User: My target is a sensor histidine kinase from Actinomycetes, possibly just one domain: MRAAGLDPTLRVEGTVRPLSPGVELSAYRIVQEALSNVLRHAPGAETGVVLTYTRDALHLRVVNAPAVLPAGPSPGSGHGLTDMRERAAMLGGDLATGPAPDGGYEVTATLPDAPSSTPAPPVPPVPSAPPASGKEPRS
My starting design is an 82-residue minibinder: SITINFSHDLSDEAIEKEVEEAAKELGLDVEEVKEVIKEVKKEAKKKGRHEVPDFIIKKARKVVSGANLLVLRIIITFLVLN

In silico complex, binder last:
């Protein structure tokens, strides 16, 4: 429950397109955690979520205005955004947090989701097949 | 671009219209989205939760393409929080 309401907005920019399941889940979890932080640290603040679809990535931003209500005690050991930063990094993206221009708070993330058009070396070394003698790639 | 407001000043009917207009612009089936909204509101009032139950996400996945699931999941989250 949000006492005064979060007054949230959702803005979608770009052309909505399929996301890989990992990107979709990670984006949702980042938004969910950012909203939980708003409720915890800036209750009553107007909050916007912006999803921007580009050709090669999903960009997301969660911005809240300064708190309207007194913030409760911060539950100390929330590792949620740290975990999401790691999740974004596993996808080749990043996540940043910091003050917003008007005195609130901002979480931004970039989650790459481009087609695999660059030939990557196929080097998960999976020895499930009989390895060819002399495994020429040495990764 | 599409903007959906979930302001506490808006009536439930006004918020539903905002979501329906957005669904139309996103190419979603408006009647299916309306069904998901009704289930969300029923569940949110029952439990006062800010978490979306899994069965609602499962219903949303069945009624929309994967391209729009993230957007719909966030809409659902805002309806639950509101």
């Amino acid at each position: 429950m949000r006492a005064a309401g979060l007054d949230p907005t959702l803005r979608v920019e770009g052309t909505v397109r399929p996301l890989s399941p990992g990107v979709e889940l990670s984006a949702y979890r980042i938004v969910q955690e950012a909203l939980s932080n708003v409720l915890r640290h800036a209750p009553g603040a107007e909050t916007g979520v912006v999803l921007t679809y580009t050709r090669d990535a999903l960009h997301l931003r969660v911005v809240n205005a300064p708190a309207v209500l007194p913030a409760g005690p911060s539950p100390g050991s929330g590792h949620g955004l740290t975990d999401m930063r790691e999740r974004a990094a596993m996808l080749g993206g990043d996540l940043a947090t910091g003050p917003a221009p008007d005195g609130g708070y901002e979480v931004t993330a970039t989650l790459p989701d481009a087609p695999s058009s660059t030939p990557a070396p196929p080097v998960p070394p999976v020895p499930s097949a009989p390895p060819a003698s002399g495994k020429e790639p040495r990764s | 671009s599409i903007t959906i407001n979930f302001s506490h000043d808006l009536s439930d009917e006004a918020i539903e219209k905002e979501v329906e207009e957005a669904a139309k612009e996103l190419g979603l089936d408006v009647e299916e989205v309306k069904e998901v909204i009704k289930e969300v509101k029923k569940e949110a009032k029952k439990k006062g939760r800010h978490e979306v139950p899994d069965f609602i996400i499962k219903k949303a996945r069945k009624v929309v393409s994967g391209a729009n699931l993230l957007v719909l999941r966030i809409i659902i989250t805002f309806l639950v929080l509101n």
How does it sit?

Model: The binder's first strand and following loop pair with the target's backbone at Pro8, Leu10 and Val12. Its fourth helix lays Leu70, Ile74, Phe78 and Leu81 across a largely hydrophobic target surface that includes Tyr28, Val31, Leu35 and Leu39. All structures and effects here are computed, not measured.

User: Is the F6R+R73Y mutant going to bind the target worse?

Model: Yes, it is predicted to bind far worse. Binder Phe6 packs on target Pro8, and binder Arg73 on target Tyr28. The mutant has no reliable placement, so its contacts cannot explain the loss.

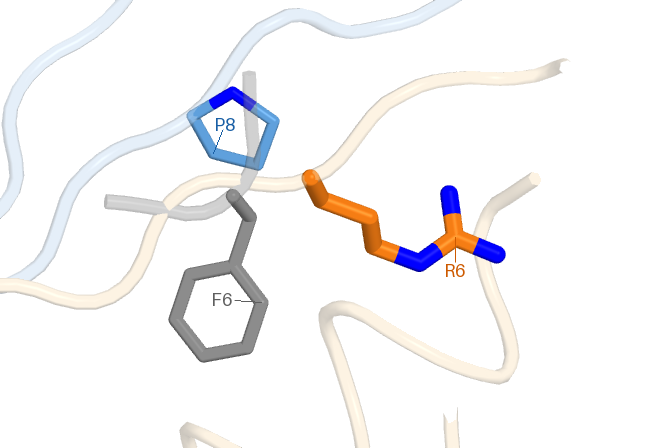
F6R beside target Pro8, with the old side chain gray, the new one orange and target residues blue. Each close-up shows one of several predicted models, with close polar atoms joined by dashes; some don't hold up in repeat predictions, and the text doesn't count them.

User: What's F6K+R73N likely to do to binding?

Model: Likely diminish it. Lys6 keeps the backbone bond to target Pro8 but loses phenylalanine's packing, while Asn73 still touches target Tyr28. Binder His8 also loses its hydrogen bonds to target Asp7, so the ring may help seat this loop.

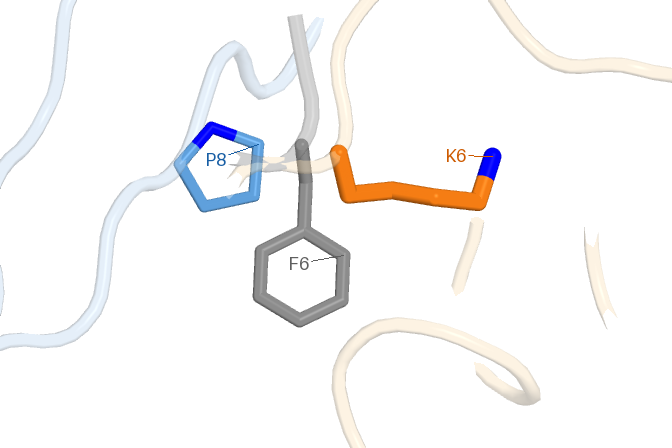
F6K with target Pro8.

User: Classify the effect of R73V+I74V+L81E on binding as increased, decreased, or unchanged.

Model: Decreased, in the prediction. The original residues cover target Tyr28, Leu10, Val31, Leu51 and Leu39. The binder shifts, and none of the replacements holds a steady contact. Glutamate's charge probably suits Leu39 poorly.

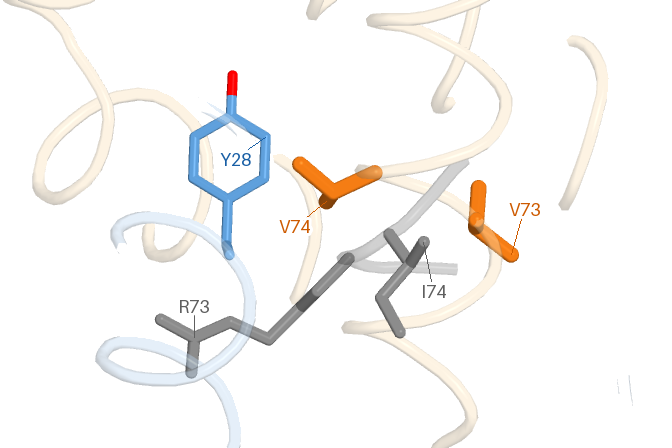
I74V and R73V near target Tyr28, with the old binder overlaid on the new pose.

User: Identify the impact of A67P+R73M on binding strength.

Model: Predicted strength decreases. Pro67 adds target Val16 to alanine's contacts with Arg17 and Pro18, and Met73 touches target Glu24 as well as Tyr28. However, binder Thr77 loses its hydrogen bond to Tyr28, which may outweigh the added packing.

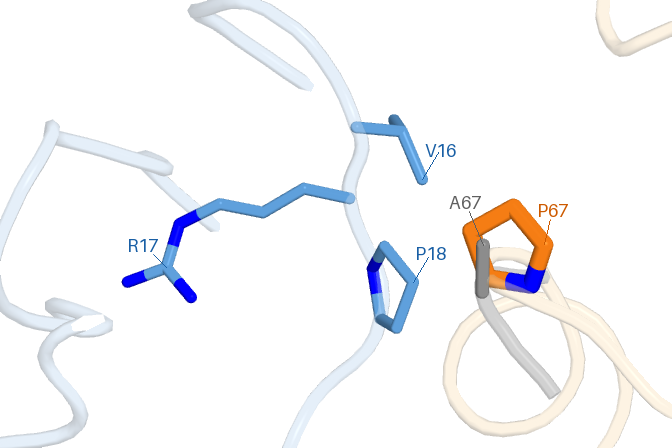
A67P with target Val16, Arg17 and Pro18.

User: Is S1Y+N82W enhancing, neutral, or detrimental for affinity?

Model: Detrimental, as modelled. Tyr1 reaches target Arg11 in addition to Glu13. Trp82 trades asparagine's backbone hydrogen bond to target Arg2 for broad packing between Arg2 and Pro8. Bulky rings may suit these chain ends poorly, though the contacts give no clear cause.

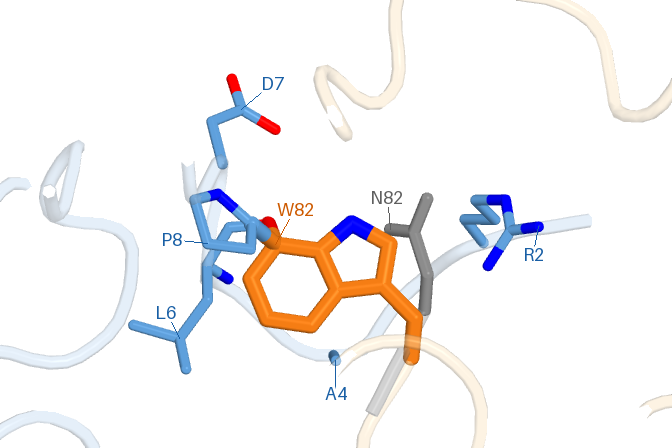
N82W with target Arg2, Ala4, Leu6, Asp7 and Pro8.

User: Tell me whether I74T+F78M+N82Q gains or loses affinity.

Model: It gains substantially in predicted affinity and becomes the parent sequence. Thr74 keeps target Leu10 but releases Val31 and Leu51. Met78 keeps target Pro8, Thr9 and Leu10 but releases Leu35 and Val49. Gln82 loses the bond to target Arg2 and only grazes the surface.

Elsewhere, binder Ile4 now packs on target Leu10, and binder His8 swaps a hydrogen bond to target Asp7 for one to the Leu6 backbone. Smaller threonine and flexible methionine may let the binder settle better, but no single mutation can take the credit.

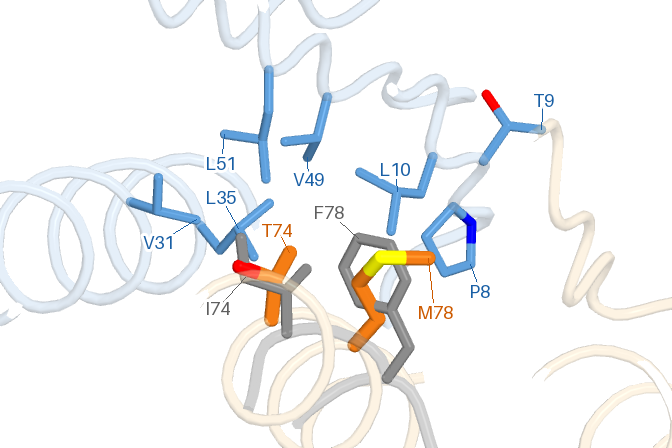
F78M and I74T with target Pro8, Thr9, Leu10, Val31, Leu35, Val49 and Leu51.

User: On this new parent, is S1N+I56R+L81V going to bind worse?

Model: Yes, far worse by prediction. Asn1 gains a hydrogen bond to target Gly14, while Arg56 loses isoleucine's faint touch on target Tyr28. Val81 keeps target Leu35 and Leu39 but loses leucine's packing and backbone bond with Leu6. Binder His8 also releases Leu6, suggesting that this target loop loses its support.

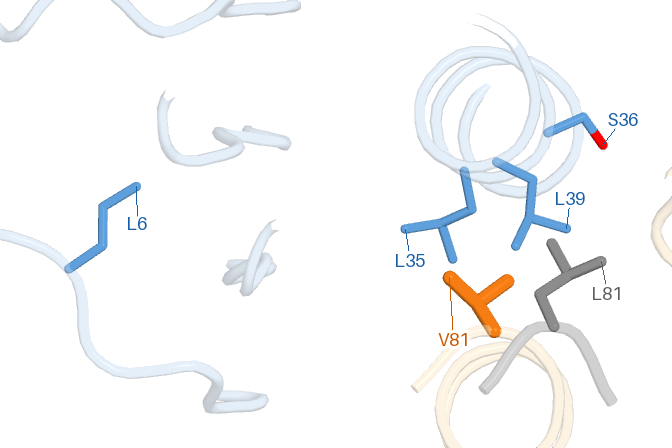
L81V with target Leu6, Leu35, Ser36 and Leu39.

User: What's P53L+I75F likely to do?

Model: Likely diminish binding sharply. Leu53 keeps proline's packing on target Gln32 and adds a backbone hydrogen bond. Phe75, however, only brushes target Leu10, where isoleucine packs, and binder His50 stops packing on target Ser36. The ring may fit poorly there.

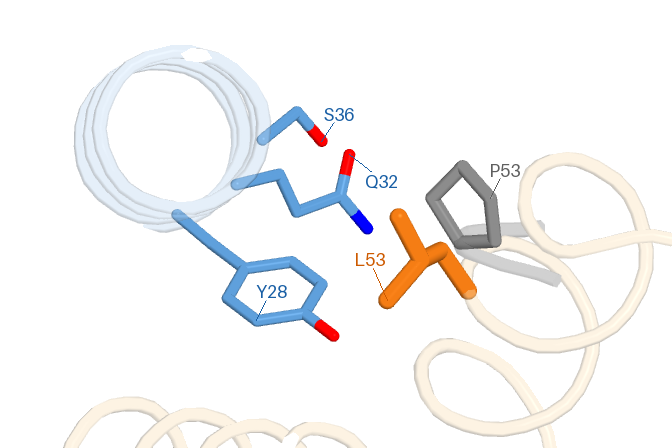
P53L with target Tyr28, Gln32 and Ser36.

User: Classify N5K+L69M+R73K: is binding increased, decreased, or unchanged?

Model: Greatly decreased, according to the prediction. Met69 still packs on target Glu24, but Lys5 loosens asparagine's contact with target Thr9. Lys73 keeps target Tyr28 while losing the parent's salt bridge to Glu24, so positive charge alone seems insufficient to replace arginine.

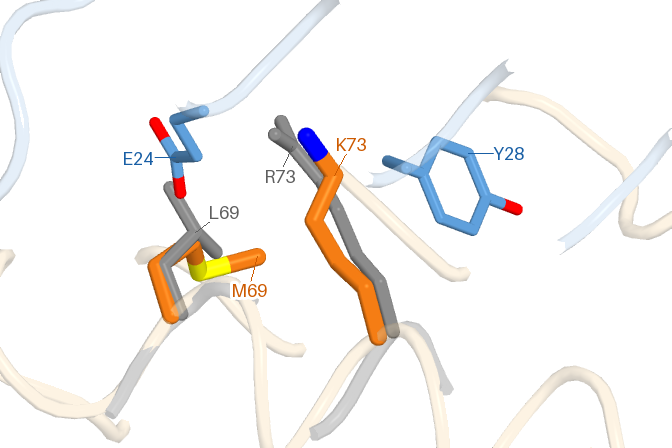
R73K and L69M with target Glu24 and Tyr28.

User: Identify the impact of I2V+N5A+P53S on binding strength.

Model: Predicted strength is about the same, and the parent stays. Val2 retains the backbone bond to target Val12, and Ser53 still packs on target Gln32. Ala5 largely lets go of target Thr9, and binder His8 releases target Gly5 and Leu6, so those contacts seem dispensable here.

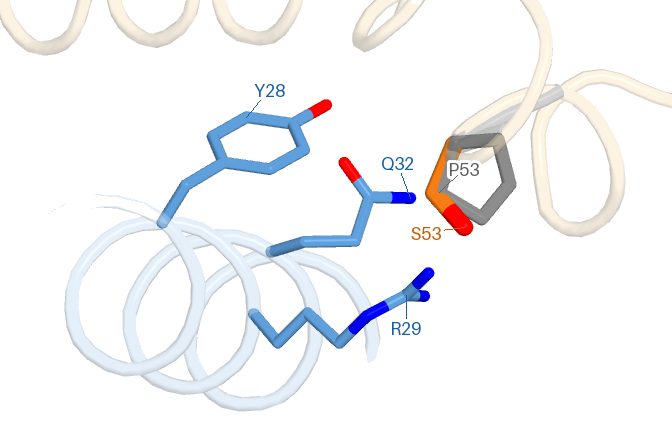
P53S with target Tyr28, Arg29 and Gln32.

User: Is N68G+L81R enhancing, neutral, or detrimental?

Model: It is predicted to be detrimental. Gly68, like asparagine, only skims target Val16. Arg81 gains hydrogen bonds to target Gln32 and Ser36 but gives up leucine's packing on Leu35 and backbone bond with Leu6. The polar gains apparently don't compensate at this hydrophobic patch.

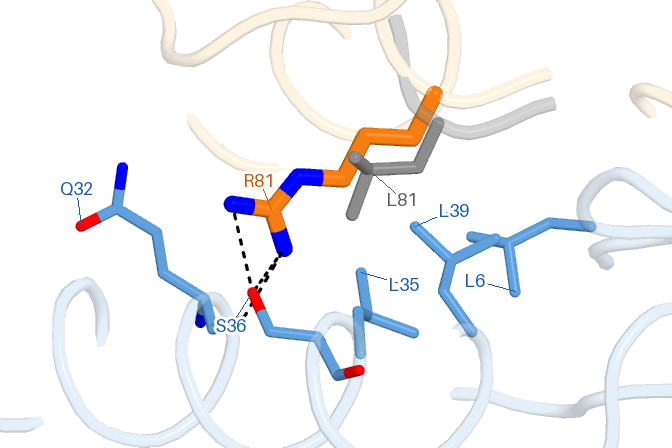
L81R with target Leu6, Gln32, Leu35, Ser36 and Leu39.

User: Does D54S+I56M+Q82V gain or lose affinity?

Model: It loses a great deal of predicted affinity. Ser54 cannot make aspartate's salt bridge with target Arg29, and Met56 leaves target Tyr28. Val82 packs on target Pro8, which glutamine only grazes. The missing charge pair is a plausible cause, though it isn't tested alone.

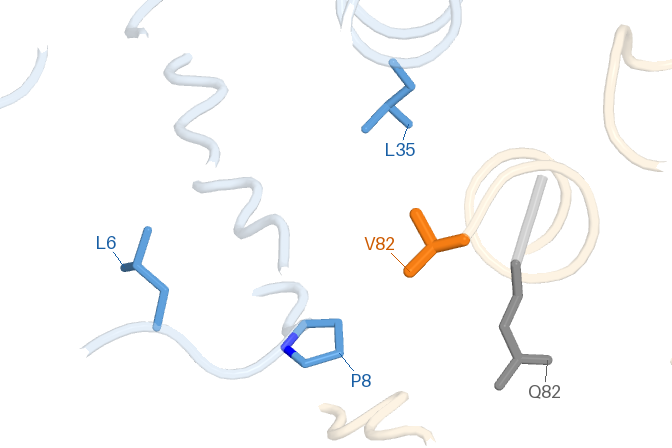
Q82V with target Leu6, Pro8 and Leu35.

User: Is N5D+R73E going to bind worse?

Model: Yes, it is expected to. Glu73 still packs on target Tyr28, but replaces the salt bridge with a negative charge beside target Glu24, probably causing repulsion. Asp5 also loosens the contact with target Thr9.

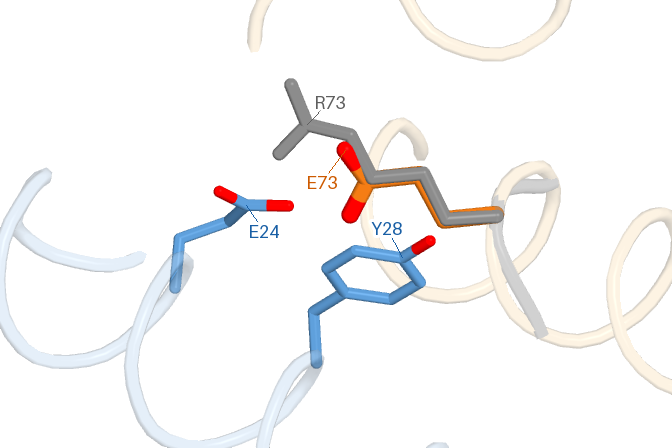
R73E with target Glu24 and Tyr28.

User: What's I2L+I4V likely to do to binding?

Model: Likely enhance it, and this mutant becomes the parent sequence. Both positions keep their backbone bonds to the target strand. Leu2 adds packing on target Val12, while the shorter Val4 stops packing on target Leu10. Shifting hydrophobic bulk along the strand may improve its fit.

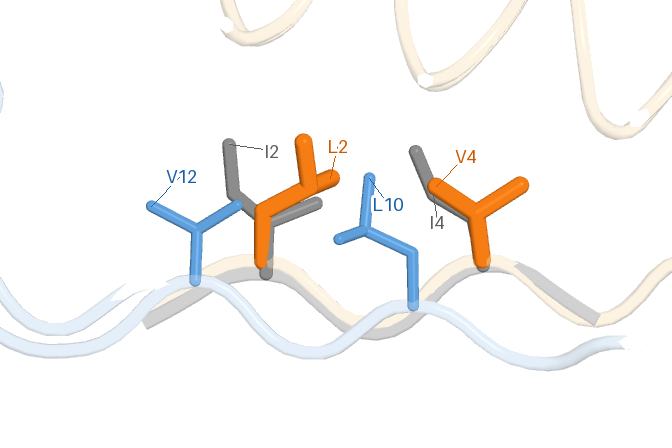
I4V and I2L with target Leu10 and Val12.

User: From that parent, does V4L+R73W+L81S leave binding increased, decreased, or unchanged?

Model: Strongly decreased, as modelled. Leu4 restores packing on target Leu10, but Trp73 touches target Glu24 without a salt bridge. Ser81 loses the backbone bond to target Leu6 and nearly all of leucine's packing, probably being too small and polar for the patch.

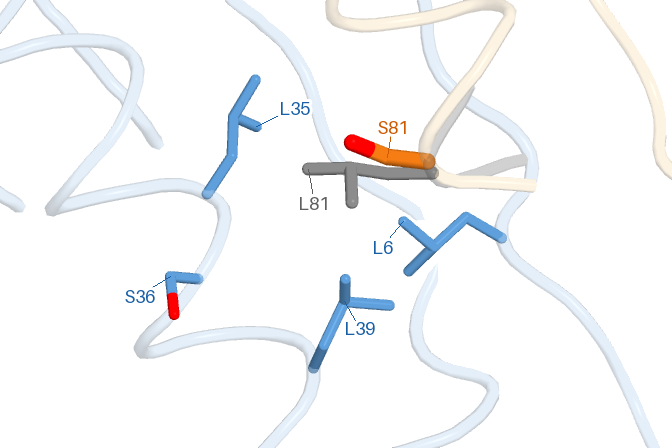
L81S with target Leu6, Leu35, Ser36 and Leu39.

User: Identify the impact of A67I+M78Y+L81W on binding strength.

Model: Predicted strength falls steeply. The parent's residues here pack on target Arg17 and Pro18, Pro8 through Leu10, and Leu6, Leu35 and Leu39, respectively. Three larger side chains could crowd those surfaces, but with no dependable pose that remains a guess.

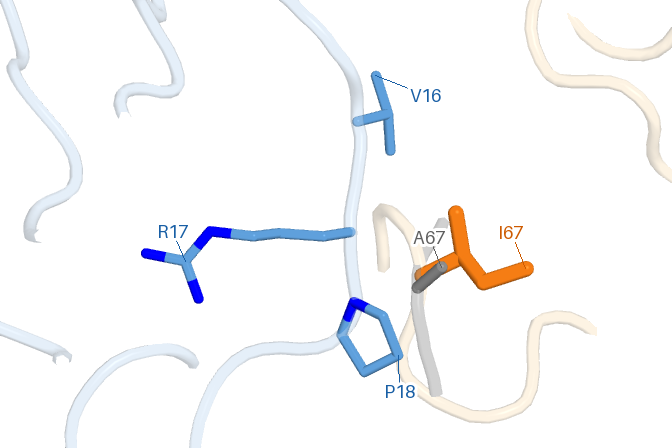
A67I with target Val16, Arg17 and Pro18.

User: Is L2I+Q82N enhancing, neutral, or detrimental?

Model: Detrimental, by prediction. Ile2 keeps leucine's backbone bond and packing with target Val12, and Asn82 turns glutamine's light touch into a hydrogen bond to the target's Leu6 backbone. The contacts don't explain why restoring these two starting residues hurts.

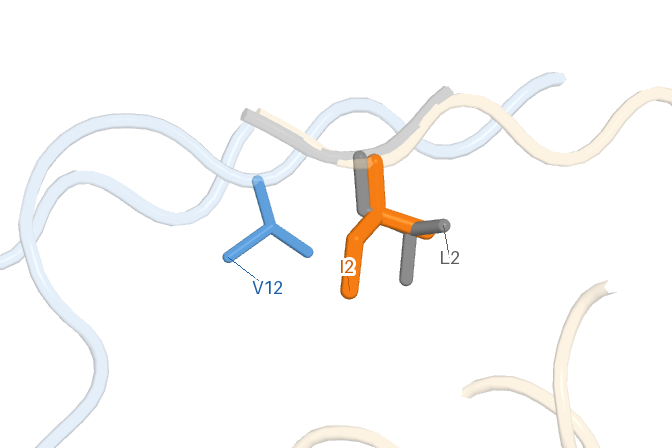
L2I with target Val12.

User: Which design is best overall, and what does this target want?

Model: The best carries I2L+I4V+I74T+F78M+N82Q. It has a confidently modelled interface and is predicted to bind far better than the start: SLTVNFSHDLSDEAIEKEVEEAAKELGLDVEEVKEVIKEVKKEAKKKGRHEVPDFIIKKARKVVSGANLLVLRTIITMLVLQ

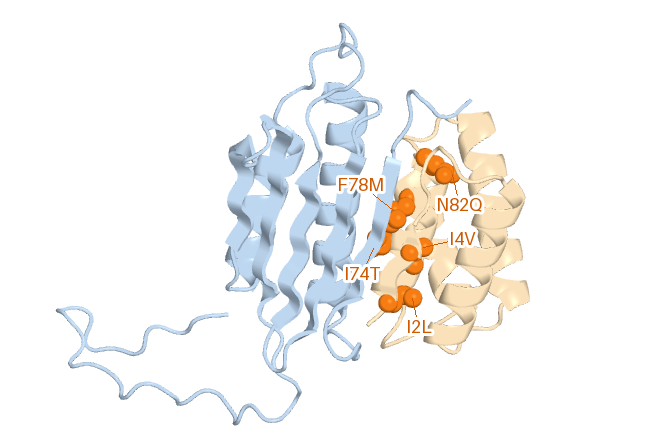
The whole final complex, with the target pale blue, the binder pale orange and side chains that differ from the start as orange spheres.

The predictions favor backbone pairing with target Val12, Leu10 and Pro8, through binder Leu2, Val4 and an aromatic Phe6. On the fourth helix, they favor small Thr74, aliphatic Ile75 and flexible Met78 around target Leu10, with Leu81 covering target Leu6, Leu35 and Leu39. Binder Leu70 packs on the target's Tyr28 and Leu51 throughout the successful designs, though it is never mutated. Two charge pairs complete the interface: binder Arg73 with target Glu24, and binder Asp54 with target Arg29.

The predictions disfavor giving up those charge pairs, replacing Phe6 with a positive residue, putting smaller, charged or bulkier residues at binder position 81, and adding large rings at the binder's ends. Because every mutant combines mutations, these preferences are inferences, and extra contacts alone do not ensure a better prediction.